Biochemist: The target is the chemoreceptor glutamine deamidase CheD: MEVSLKLLQTWVGKEKIKIEKVATGMAIIIWDPFARRCAATHFFSSDESRVEEKIRELLNALGVKDHDFEKLRVKLAGGADVAGLQIGKKFSAAVVNAIRKLKLPVGGYDIGGNVTRTVSFDPVTGRCVISYLIGGQREI

The starting binder is: MIAKIEGDYLFIYAESERKAFEIAVDYEDALELRKQAKKNPGSKVIREILKAVEKFIEEERKK

Predicted structure:
């Protein structure tokens, strides 16, 4: 079973997820390896406070308290400068700053460039695969 | 290129031979996107994005 996320959609569960056409926006996946669950979104905001609010929404959906944040692993992808537009840098900066402020551990990232990504994640294994529209893939 | 206004967001869907992307911007990010699109007016896609962004900004200002 695989769930495909729409733009701005939030998901929490144990199913494999796919986030397609990640370009300027940010795929944010918060993985709880002990519960083998994740909370994820494909989000667009240059406002660090709005991003922090969204990330706390994901954390609340996972039922995780602040003292357990260190057990989580965050996967991040996106923030590309597609079509000569550089708004992706603003989106990725807001996410990175919010993650740092919340002291959430980053388990992998693939940010920037001039590429469109598909992100696949399996909460059971923690395997996160980035596939590029132009071809190729990598695990983060 | 397809552009839609839904709620507080402008959604832009674009696909070409080498690029496919989906973007969502609220009003404040649309102002920034407009600024960036004006700097690089050379491609048809950028001009279409600019038209959609201008329309969205105008509609948001009527609220």
């Amino acid at each position: 079973m695989e769930v495909s996320l729409k733009l701005l959609q939030t998901w929490v569960g144990k199913e494999k997820i796919k986030i397609e056409k990640v370009a300027t926006g940010m795929a944010i996946i918060i993985w709880d390896p002990f519960a083998r669950r994740c909370a994820a979104t494909h989000f667009f905001s240059s406002d660090e406070s709005r991003v922090e609010e969204k990330i706390r929404e994901l954390l609340n959906a996972l039922g995780v308290k602040d003292h357990d944040f260190e057990k989580l692993r965050v996967k991040l992808a996106g923030g590309a400068d597609v079509a000569g537009l550089q708004i992706g840098k603003k989106f990725s900066a807001a996410v990175v700053n919010a993650i740092r402020k919340l002291k959430l551990p980053v388990g992998g990232y693939d940010i920037g460039g001039n590429v469109t990504r598909t992100v696949s994640f399996d909460p059971v294994t923690g395997r996160c695969v980035i596939s590029y529209l132009i071809g190729g893939q990598r695990e983060i | 290129m397809i552009a839609k206004i839904e709620g507080d967001y402008l959604f832009i869907y674009a696909e070409s031979e080498r690029k496919a992307f989906e973007i969502a911007v609220d009003y404040e990010d649309a102002l920034e996107l407009r600024k960036q699109a004006k700097k690089n007016p050379g491609s048809k896609v950028i001009r279409e994005i600019l038209k959609a962004v201008e329309k969205f900004i105008e509609e948001e200002r009527k609220k």

All structures and binding changes here are computed predictions, not observations.

Binder Ala20, on strand 3, hydrogen-bonds through its backbone to target Thr116. Would Ala20Gln change binding?

Structural biologist: No, predicted binding is essentially the same. Gln20 keeps that bond and reaches target Lys21, apparently to little benefit. The starting sequence remains the working design.

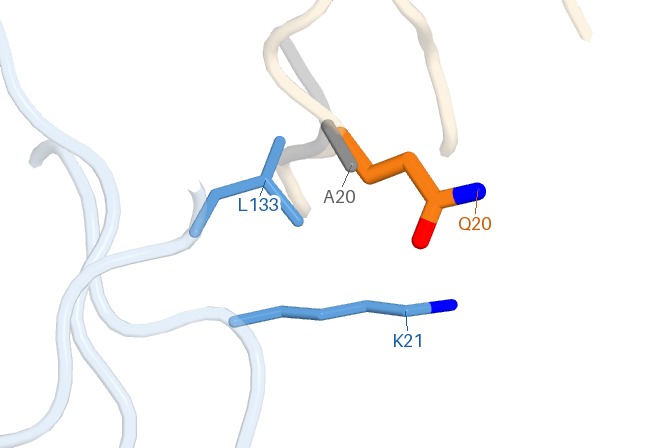
Ala20Gln near target Lys21 and Leu133, with the old side chain gray, the new one orange and target residues blue. Here and below, any dashes link polar atoms that lie close in one sampled model; the text goes by what most predictions agree on, which may be fewer bonds.

Biochemist: Binder Phe11 rests on target Leu7 and Leu8, while Arg18 and Ala37 only graze the target. Do Phe11Arg, Arg18Met and Ala37Leu give a firmer hold?

Structural biologist: No, the modelled hold is less firm. Leu37 meets target Leu85, but Arg11 loses target Leu8. A charged side chain may suit that greasy patch poorly.

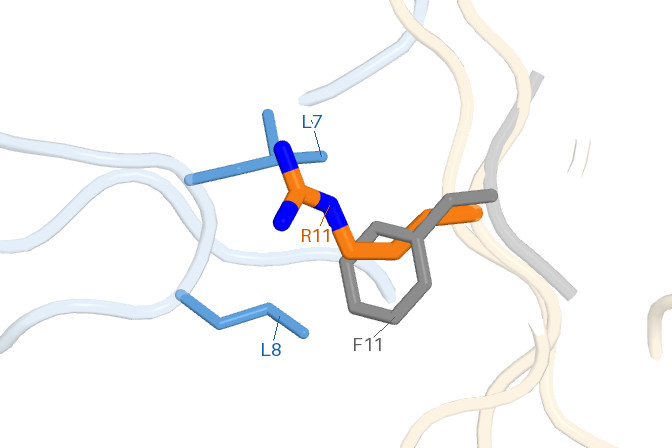
Phe11Arg beside target Leu7 and Leu8.

Biochemist: Back at the binder's backbone contact with target Thr116, which way does Ala20Glu shift affinity?

Structural biologist: Upward; predicted affinity rises. Glu20 keeps the backbone bond and takes over binder Glu22's salt bridge to target Lys21. Since the similarly sized glutamine did nothing, charge probably explains the gain. This becomes the working design.

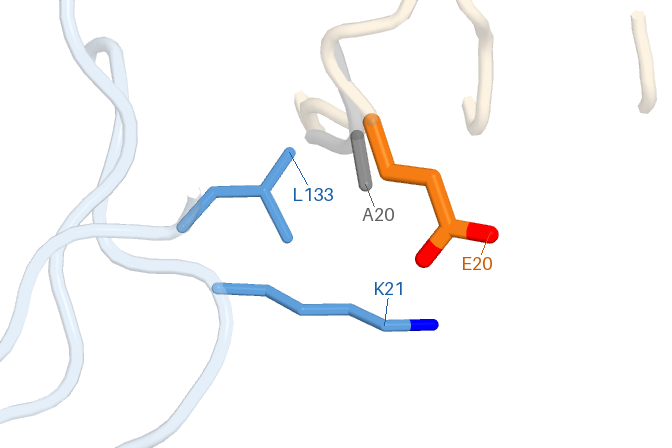
Ala20Glu near target Lys21 and Leu133.

Biochemist: Binder Phe21 lies against target Val82 and Ala83; Glu17 and Ala37 hardly make contact. Would Glu17Ala, Phe21Tyr and Ala37Pro alter binding?

Structural biologist: Yes, predicted binding is much weaker. Binder residues 21 and 46 both lose target Ala83. Proline may distort helix 1, though its effect isn't isolated.

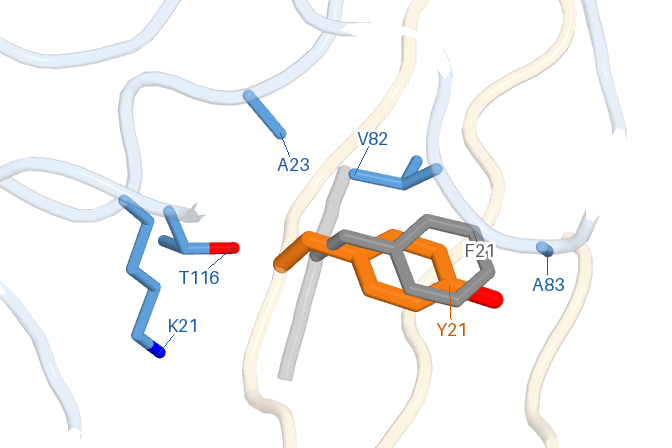
Phe21Tyr with target Ala23, Val82 and Ala83.

Biochemist: Binder Lys19 contacts target Asn114 and Val115, Ala24 touches target Phe44, and Ile49 brushes target Leu85. Is the grip firmer with Lys19Met, Ala24Leu and Ile49Lys?

Structural biologist: No, far less firm in the model. Leu24 adds target Leu7 and Leu8, but Met19 loses the hydrogen bond to target Asn114, and Lys49 makes no lasting contact. Two other bonds from helix 1 disappear, suggesting a shifted fit.

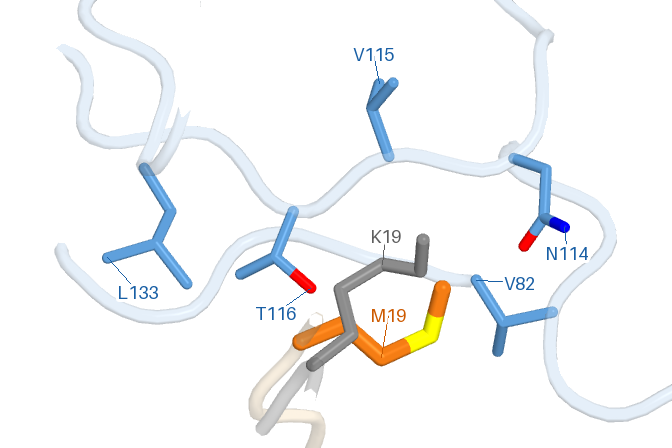
Lys19Met with target Val82, Asn114 and Val115.

Biochemist: Binder Ile23 touches target Thr24, Ala24 meets target Phe44, and Ile46 covers target Ala83 and Leu85. Where do Ile23Pro, Ala24Lys and Ile46Leu send affinity?

Structural biologist: Sharply downward, by prediction, with no reliable bound arrangement. Proline might disrupt strand 3, and lysine would put charge beside an aromatic ring.

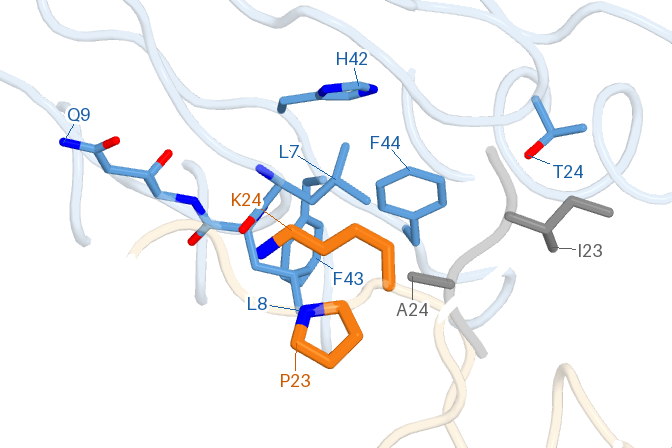
Ala24Lys and Ile23Pro laid onto the earlier design's pose, near target Thr24, His42 and Phe44.

Biochemist: Binder Asp29 hydrogen-bonds to target Ser46, Glu32 leans on target Lys90, and Ser16 skims target Ala83. Would Ser16Leu, Asp29His and Glu32Arg change binding?

Structural biologist: Yes, expected binding is far weaker, and the model can't place the binder with confidence. Removing two acids and bringing arginine near target Lys90 could be responsible.

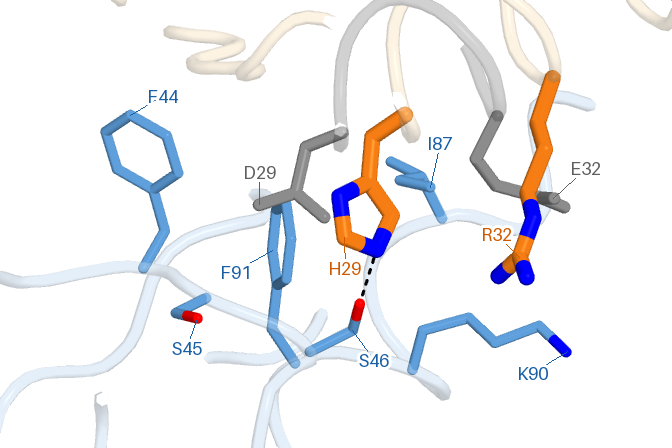
Asp29His and Glu32Arg near target Ser46, Lys90 and Phe91.

Biochemist: Binder Asp26 forms a salt bridge with target Arg50, Ile23 touches target Thr24, and Ala37 grazes target Leu85. Do Ile23Leu, Asp26Asn and Ala37Ile tighten the hold?

Structural biologist: No, it is predicted to be about as firm. The bridge goes, while Leu23 meets target Phe44 and Ile37 meets target Leu85. Gains and losses may cancel, so the working design stays.

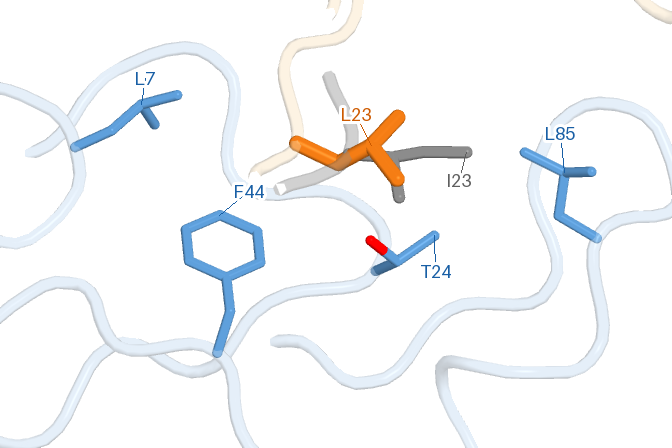
Ile23Leu with target Thr24, Phe44 and Leu85.

Biochemist: Binder Tyr9 touches target Leu8 and hydrogen-bonds to target Arg50. Glu32 sits against target Lys90, and Ala37 near target Leu85. How do Tyr9Phe, Glu32Gln and Ala37Leu move affinity?

Structural biologist: Computed affinity drops steeply. Phe9 lacks the bonding hydroxyl, and Gln32 hydrogen-bonds to target Ser46 and Lys90 but has no charge. Leu37 reaches target Leu85 as binder Leu33 and Ile46 lose it. Any of these could contribute.

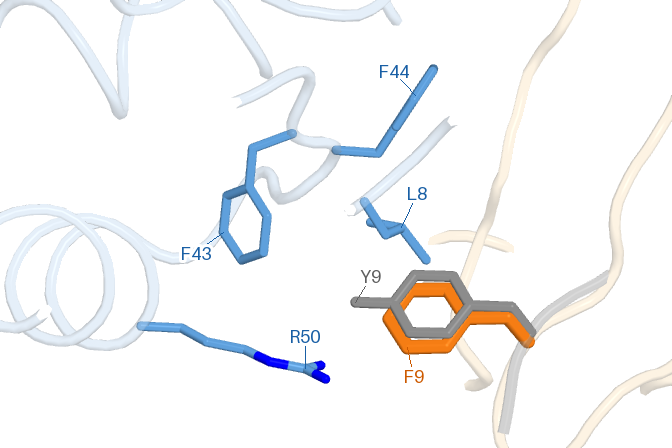
Tyr9Phe with target Leu8, Phe44 and Arg50.

Biochemist: Binder Glu22 touches target Leu7 and Lys21 and hydrogen-bonds to target Ala23, Thr24 and His42. Would Glu22Leu make a difference?

Structural biologist: No, essentially none is predicted. Leu22 keeps target Leu7, Lys21 and the backbone bond to Thr24. The side-chain bonds and binder Glu20's salt bridge go, perhaps offset by no longer burying a charge. It isn't adopted.

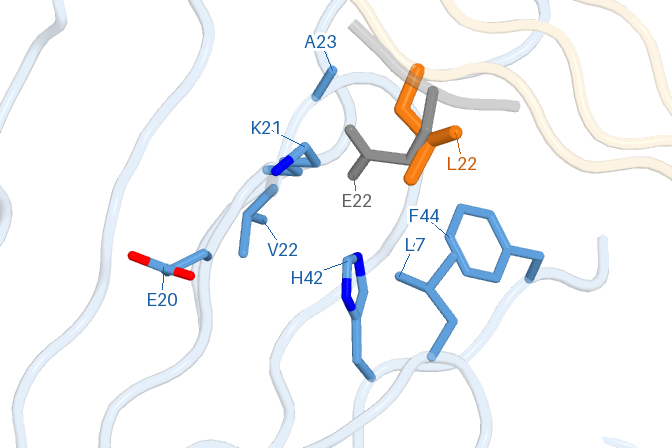
Glu22Leu with target Leu7, Lys21 and His42.

Biochemist: Binder Glu22 thus keeps those contacts, Ala24 touches target Phe44, and Asn40 has no steady partner. Do Glu22Leu, Ala24Gly and Asn40Arg together hold more firmly?

Structural biologist: Yes, more firmly in the model. Leu22 pairs backbone to backbone with target Thr24, Arg40 meets target Gly84, and binder Tyr9 and Phe11 reach target Phe44. Glycine may make room for this closer fit. Glu22Leu alone was neutral, so at least one companion seems necessary. All three join the working design.

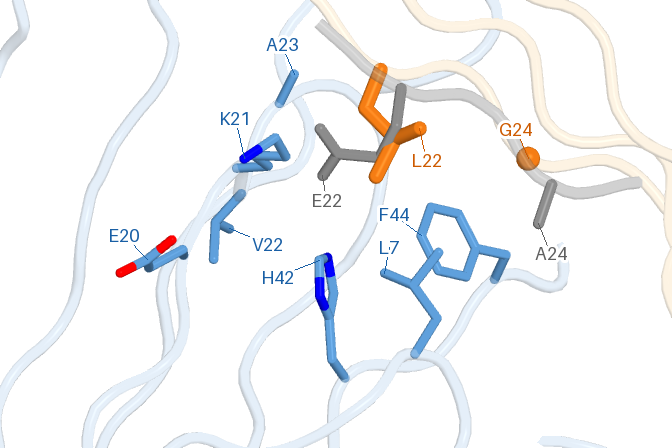
Glu22Leu and Ala24Gly with target Leu7, Lys21 and Phe44.

Biochemist: Binder Phe11 now covers target Leu7, Leu8 and Phe44, Gln36 bonds to target Gln86's backbone, and Arg40 touches target Gly84. Which direction for Phe11Pro, Gln36Met and Arg40Glu?

Structural biologist: Far downward in predicted affinity, without a trustworthy pose. Proline removes the aromatic ring and may break strand 2, while methionine can't replace glutamine's hydrogen bond.

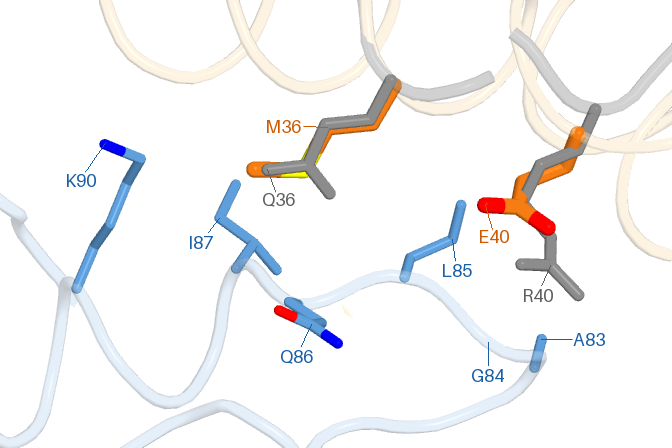
Gln36Met and Arg40Glu near target Gly84, Gln86 and Ile87.

Biochemist: Binder Phe11 and Gln36 have those same partners, and Phe21 rests on target Val82 and Ala83. Would Phe11Asn, Phe21His and Gln36Tyr alter binding?

Structural biologist: Yes, modelled binding is much weaker. Tyr36 spreads from target Leu85 to Lys90, but Asn11 makes only glancing contact, and His21 shifts to target Leu7 and Phe44. Losing two hydrophobic anchors plausibly outweighs the added contact.

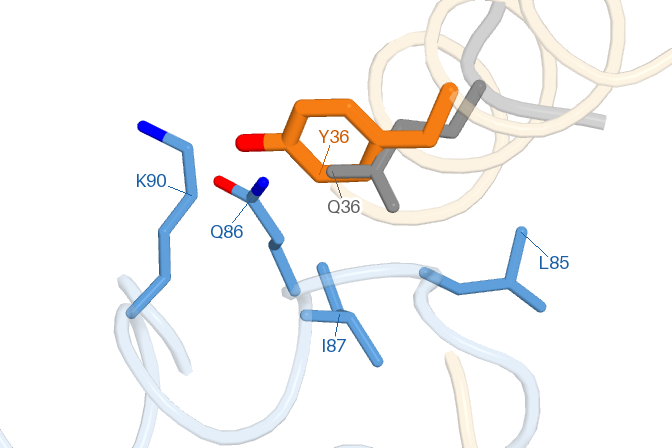
Gln36Tyr with target Leu85, Gln86, Ile87 and Lys90.

Biochemist: Binder Ser16 has no stable contact, Phe21 touches target Val82 and Ala83, and Ile46 touches target Ala83 and Leu85. Is the hold firmer with Ser16Tyr, Phe21Tyr and Ile46Val?

Structural biologist: Yes, the predicted hold is firmer. Tyr21 contacts target Ala23, Val82, Asn114 and Val115, and hydrogen-bonds to Asn114's backbone. Val46 keeps target Leu85, while Tyr16 covers target Ala83. That residue lost contacts in the earlier Phe21Tyr variant, so the tyrosine's value may depend on its neighbors. This is the new working design.

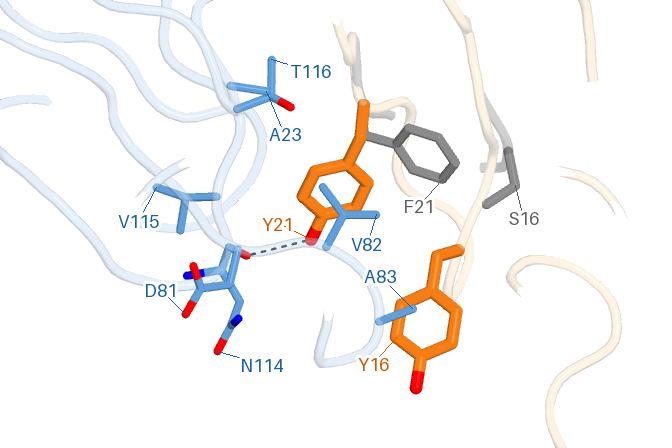
Phe21Tyr and Ser16Tyr with target Val82, Ala83 and Asn114.

Biochemist: Binder Phe11 covers the target's Leu7 patch, Ile23 touches target Val82, and Glu32 meets target Ile87 and Lys90. Which way do Phe11Val, Ile23Asn and Glu32Phe push affinity?

Structural biologist: Expected affinity falls sharply. Asn23 makes several hydrogen bonds and Phe32 adds target Gln86, but Val11 keeps only target Leu7, and binder Tyr21 loses its bond to target Asn114. The new polar contacts apparently can't repay the lost fit.

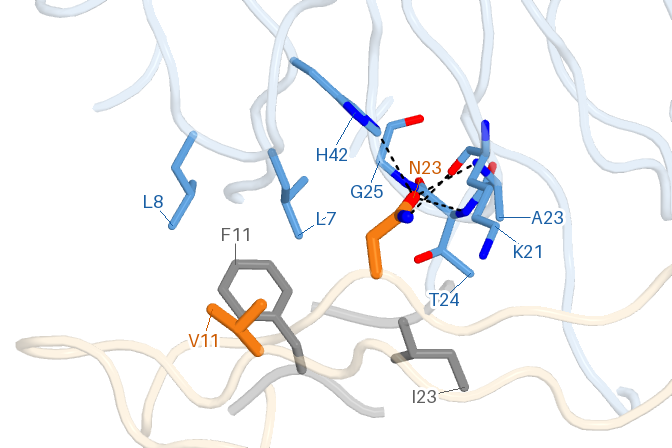
Ile23Asn and Phe11Val with target Leu7, Thr24 and His42.

Biochemist: Binder Tyr9 bonds to target Phe44's backbone, Tyr13 touches target Lys21, and Asp29 bonds to target Ser46. Would Tyr9Phe, Tyr13Arg and Asp29Ile change binding?

Structural biologist: Yes, it is predicted to be far weaker. Ile29 nestles against target Ile87, Lys90 and Phe91, but neither it nor Phe9 keeps those bonds. Arg13 also brings positive charge near target Lys21, probably causing repulsion.

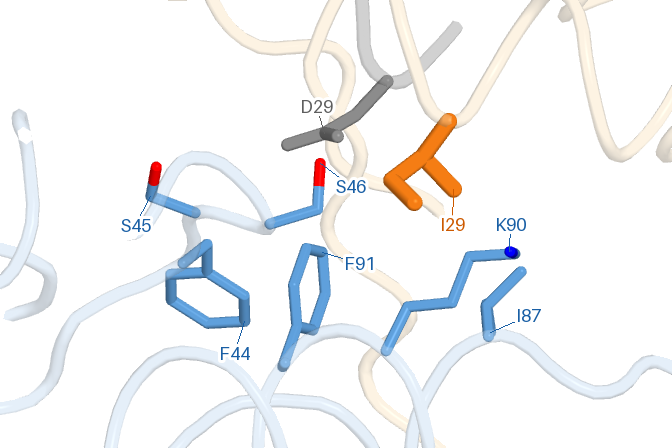
Asp29Ile with target Ser46, Ile87, Lys90 and Phe91.

Biochemist: Binder Phe11 sits on target Leu7, Leu8 and Phe44, Glu32 on target Ile87 and Lys90, and Leu33 on target Leu85 and Ile87. Do Phe11Tyr, Glu32Arg and Leu33Ser firm up the grip?

Structural biologist: No, the computed grip is much looser, and no convincing complex emerges. Arginine may repel target Lys90, and serine gives up hydrophobic bulk, so Tyr11 can't be judged separately.

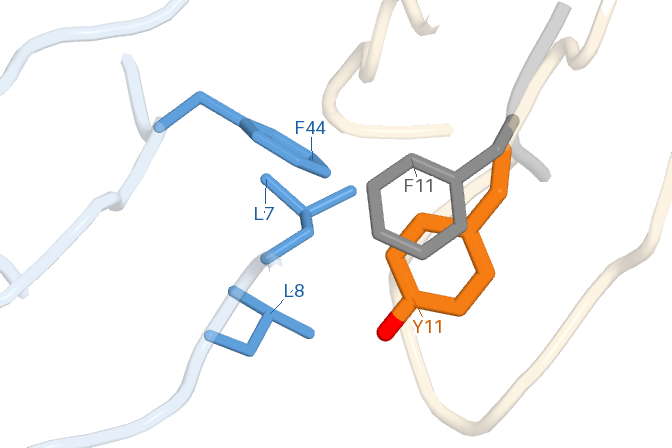
Phe11Tyr with target Leu7, Leu8 and Phe44.

Biochemist: Binder Phe11 has those same partners, Glu20 engages target Lys21 and Thr116, and Val25 skims target Ile87 and Phe91. Where do Phe11Trp, Glu20Ile and Val25Pro take affinity?

Structural biologist: Far downward in the prediction. Trp11 retains all three contacts, but Ile20 loses both the salt bridge and the backbone bond. Pro25, which only brushes target Phe44, may also strain strand 3.

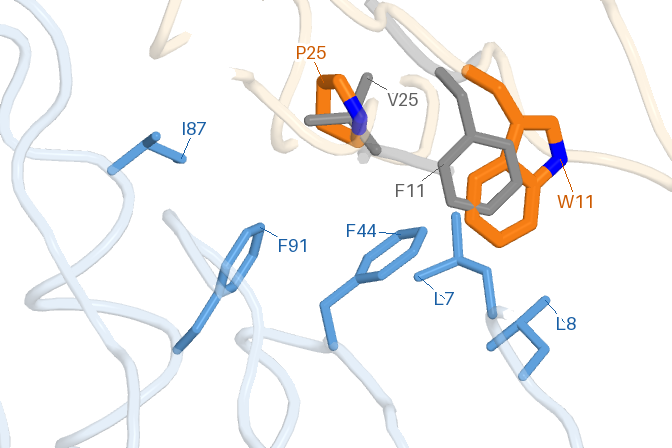
Phe11Trp and Val25Pro with target Leu7, Phe44 and Phe91.

Biochemist: Which design is best overall, and what does this target want?

Structural biologist: The best carries Ser16Tyr, Ala20Glu, Phe21Tyr, Glu22Leu, Ala24Gly, Asn40Arg and Ile46Val. It is predicted to bind far better than the start, with a confidently modelled interface: MIAKIEGDYLFIYAEYERKEYLIGVDYEDALELRKQAKKRPGSKVVREILKAVEKFIEEERKK

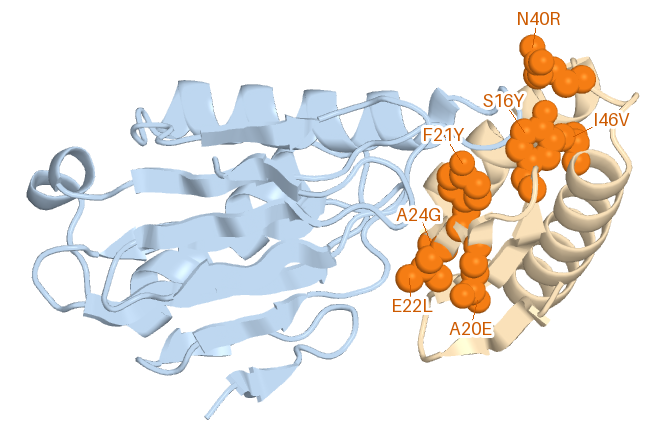
The final complex, with the target pale blue, the binder pale orange and side chains that differ from the start as orange spheres.

The predictions favor hydrophobic cover on two target patches. Binder Tyr9, Phe11 and Leu22 cover target Leu7, Leu8 and Phe44, with a small residue at binder position 24. Binder Tyr16, Tyr21, Ile23, Leu33, Val46 and Ile49 cover the target's Val82 to Ile87 stretch.

Around these, they favor acids at binder positions 20, 29 and 32, facing target Lys21, Ser46 and Lys90; Glu20 has the clearest single-substitution support. Binder Tyr9, Tyr21, Gln36 and Arg40 supply hydrogen bonds to the target's backbone, while Asp26's salt bridge appears more negotiable.

They disfavor prolines in strands or helices, positive charges facing the target's lysines, and small or polar replacements for binder Phe11, though these warnings all come from combined substitutions.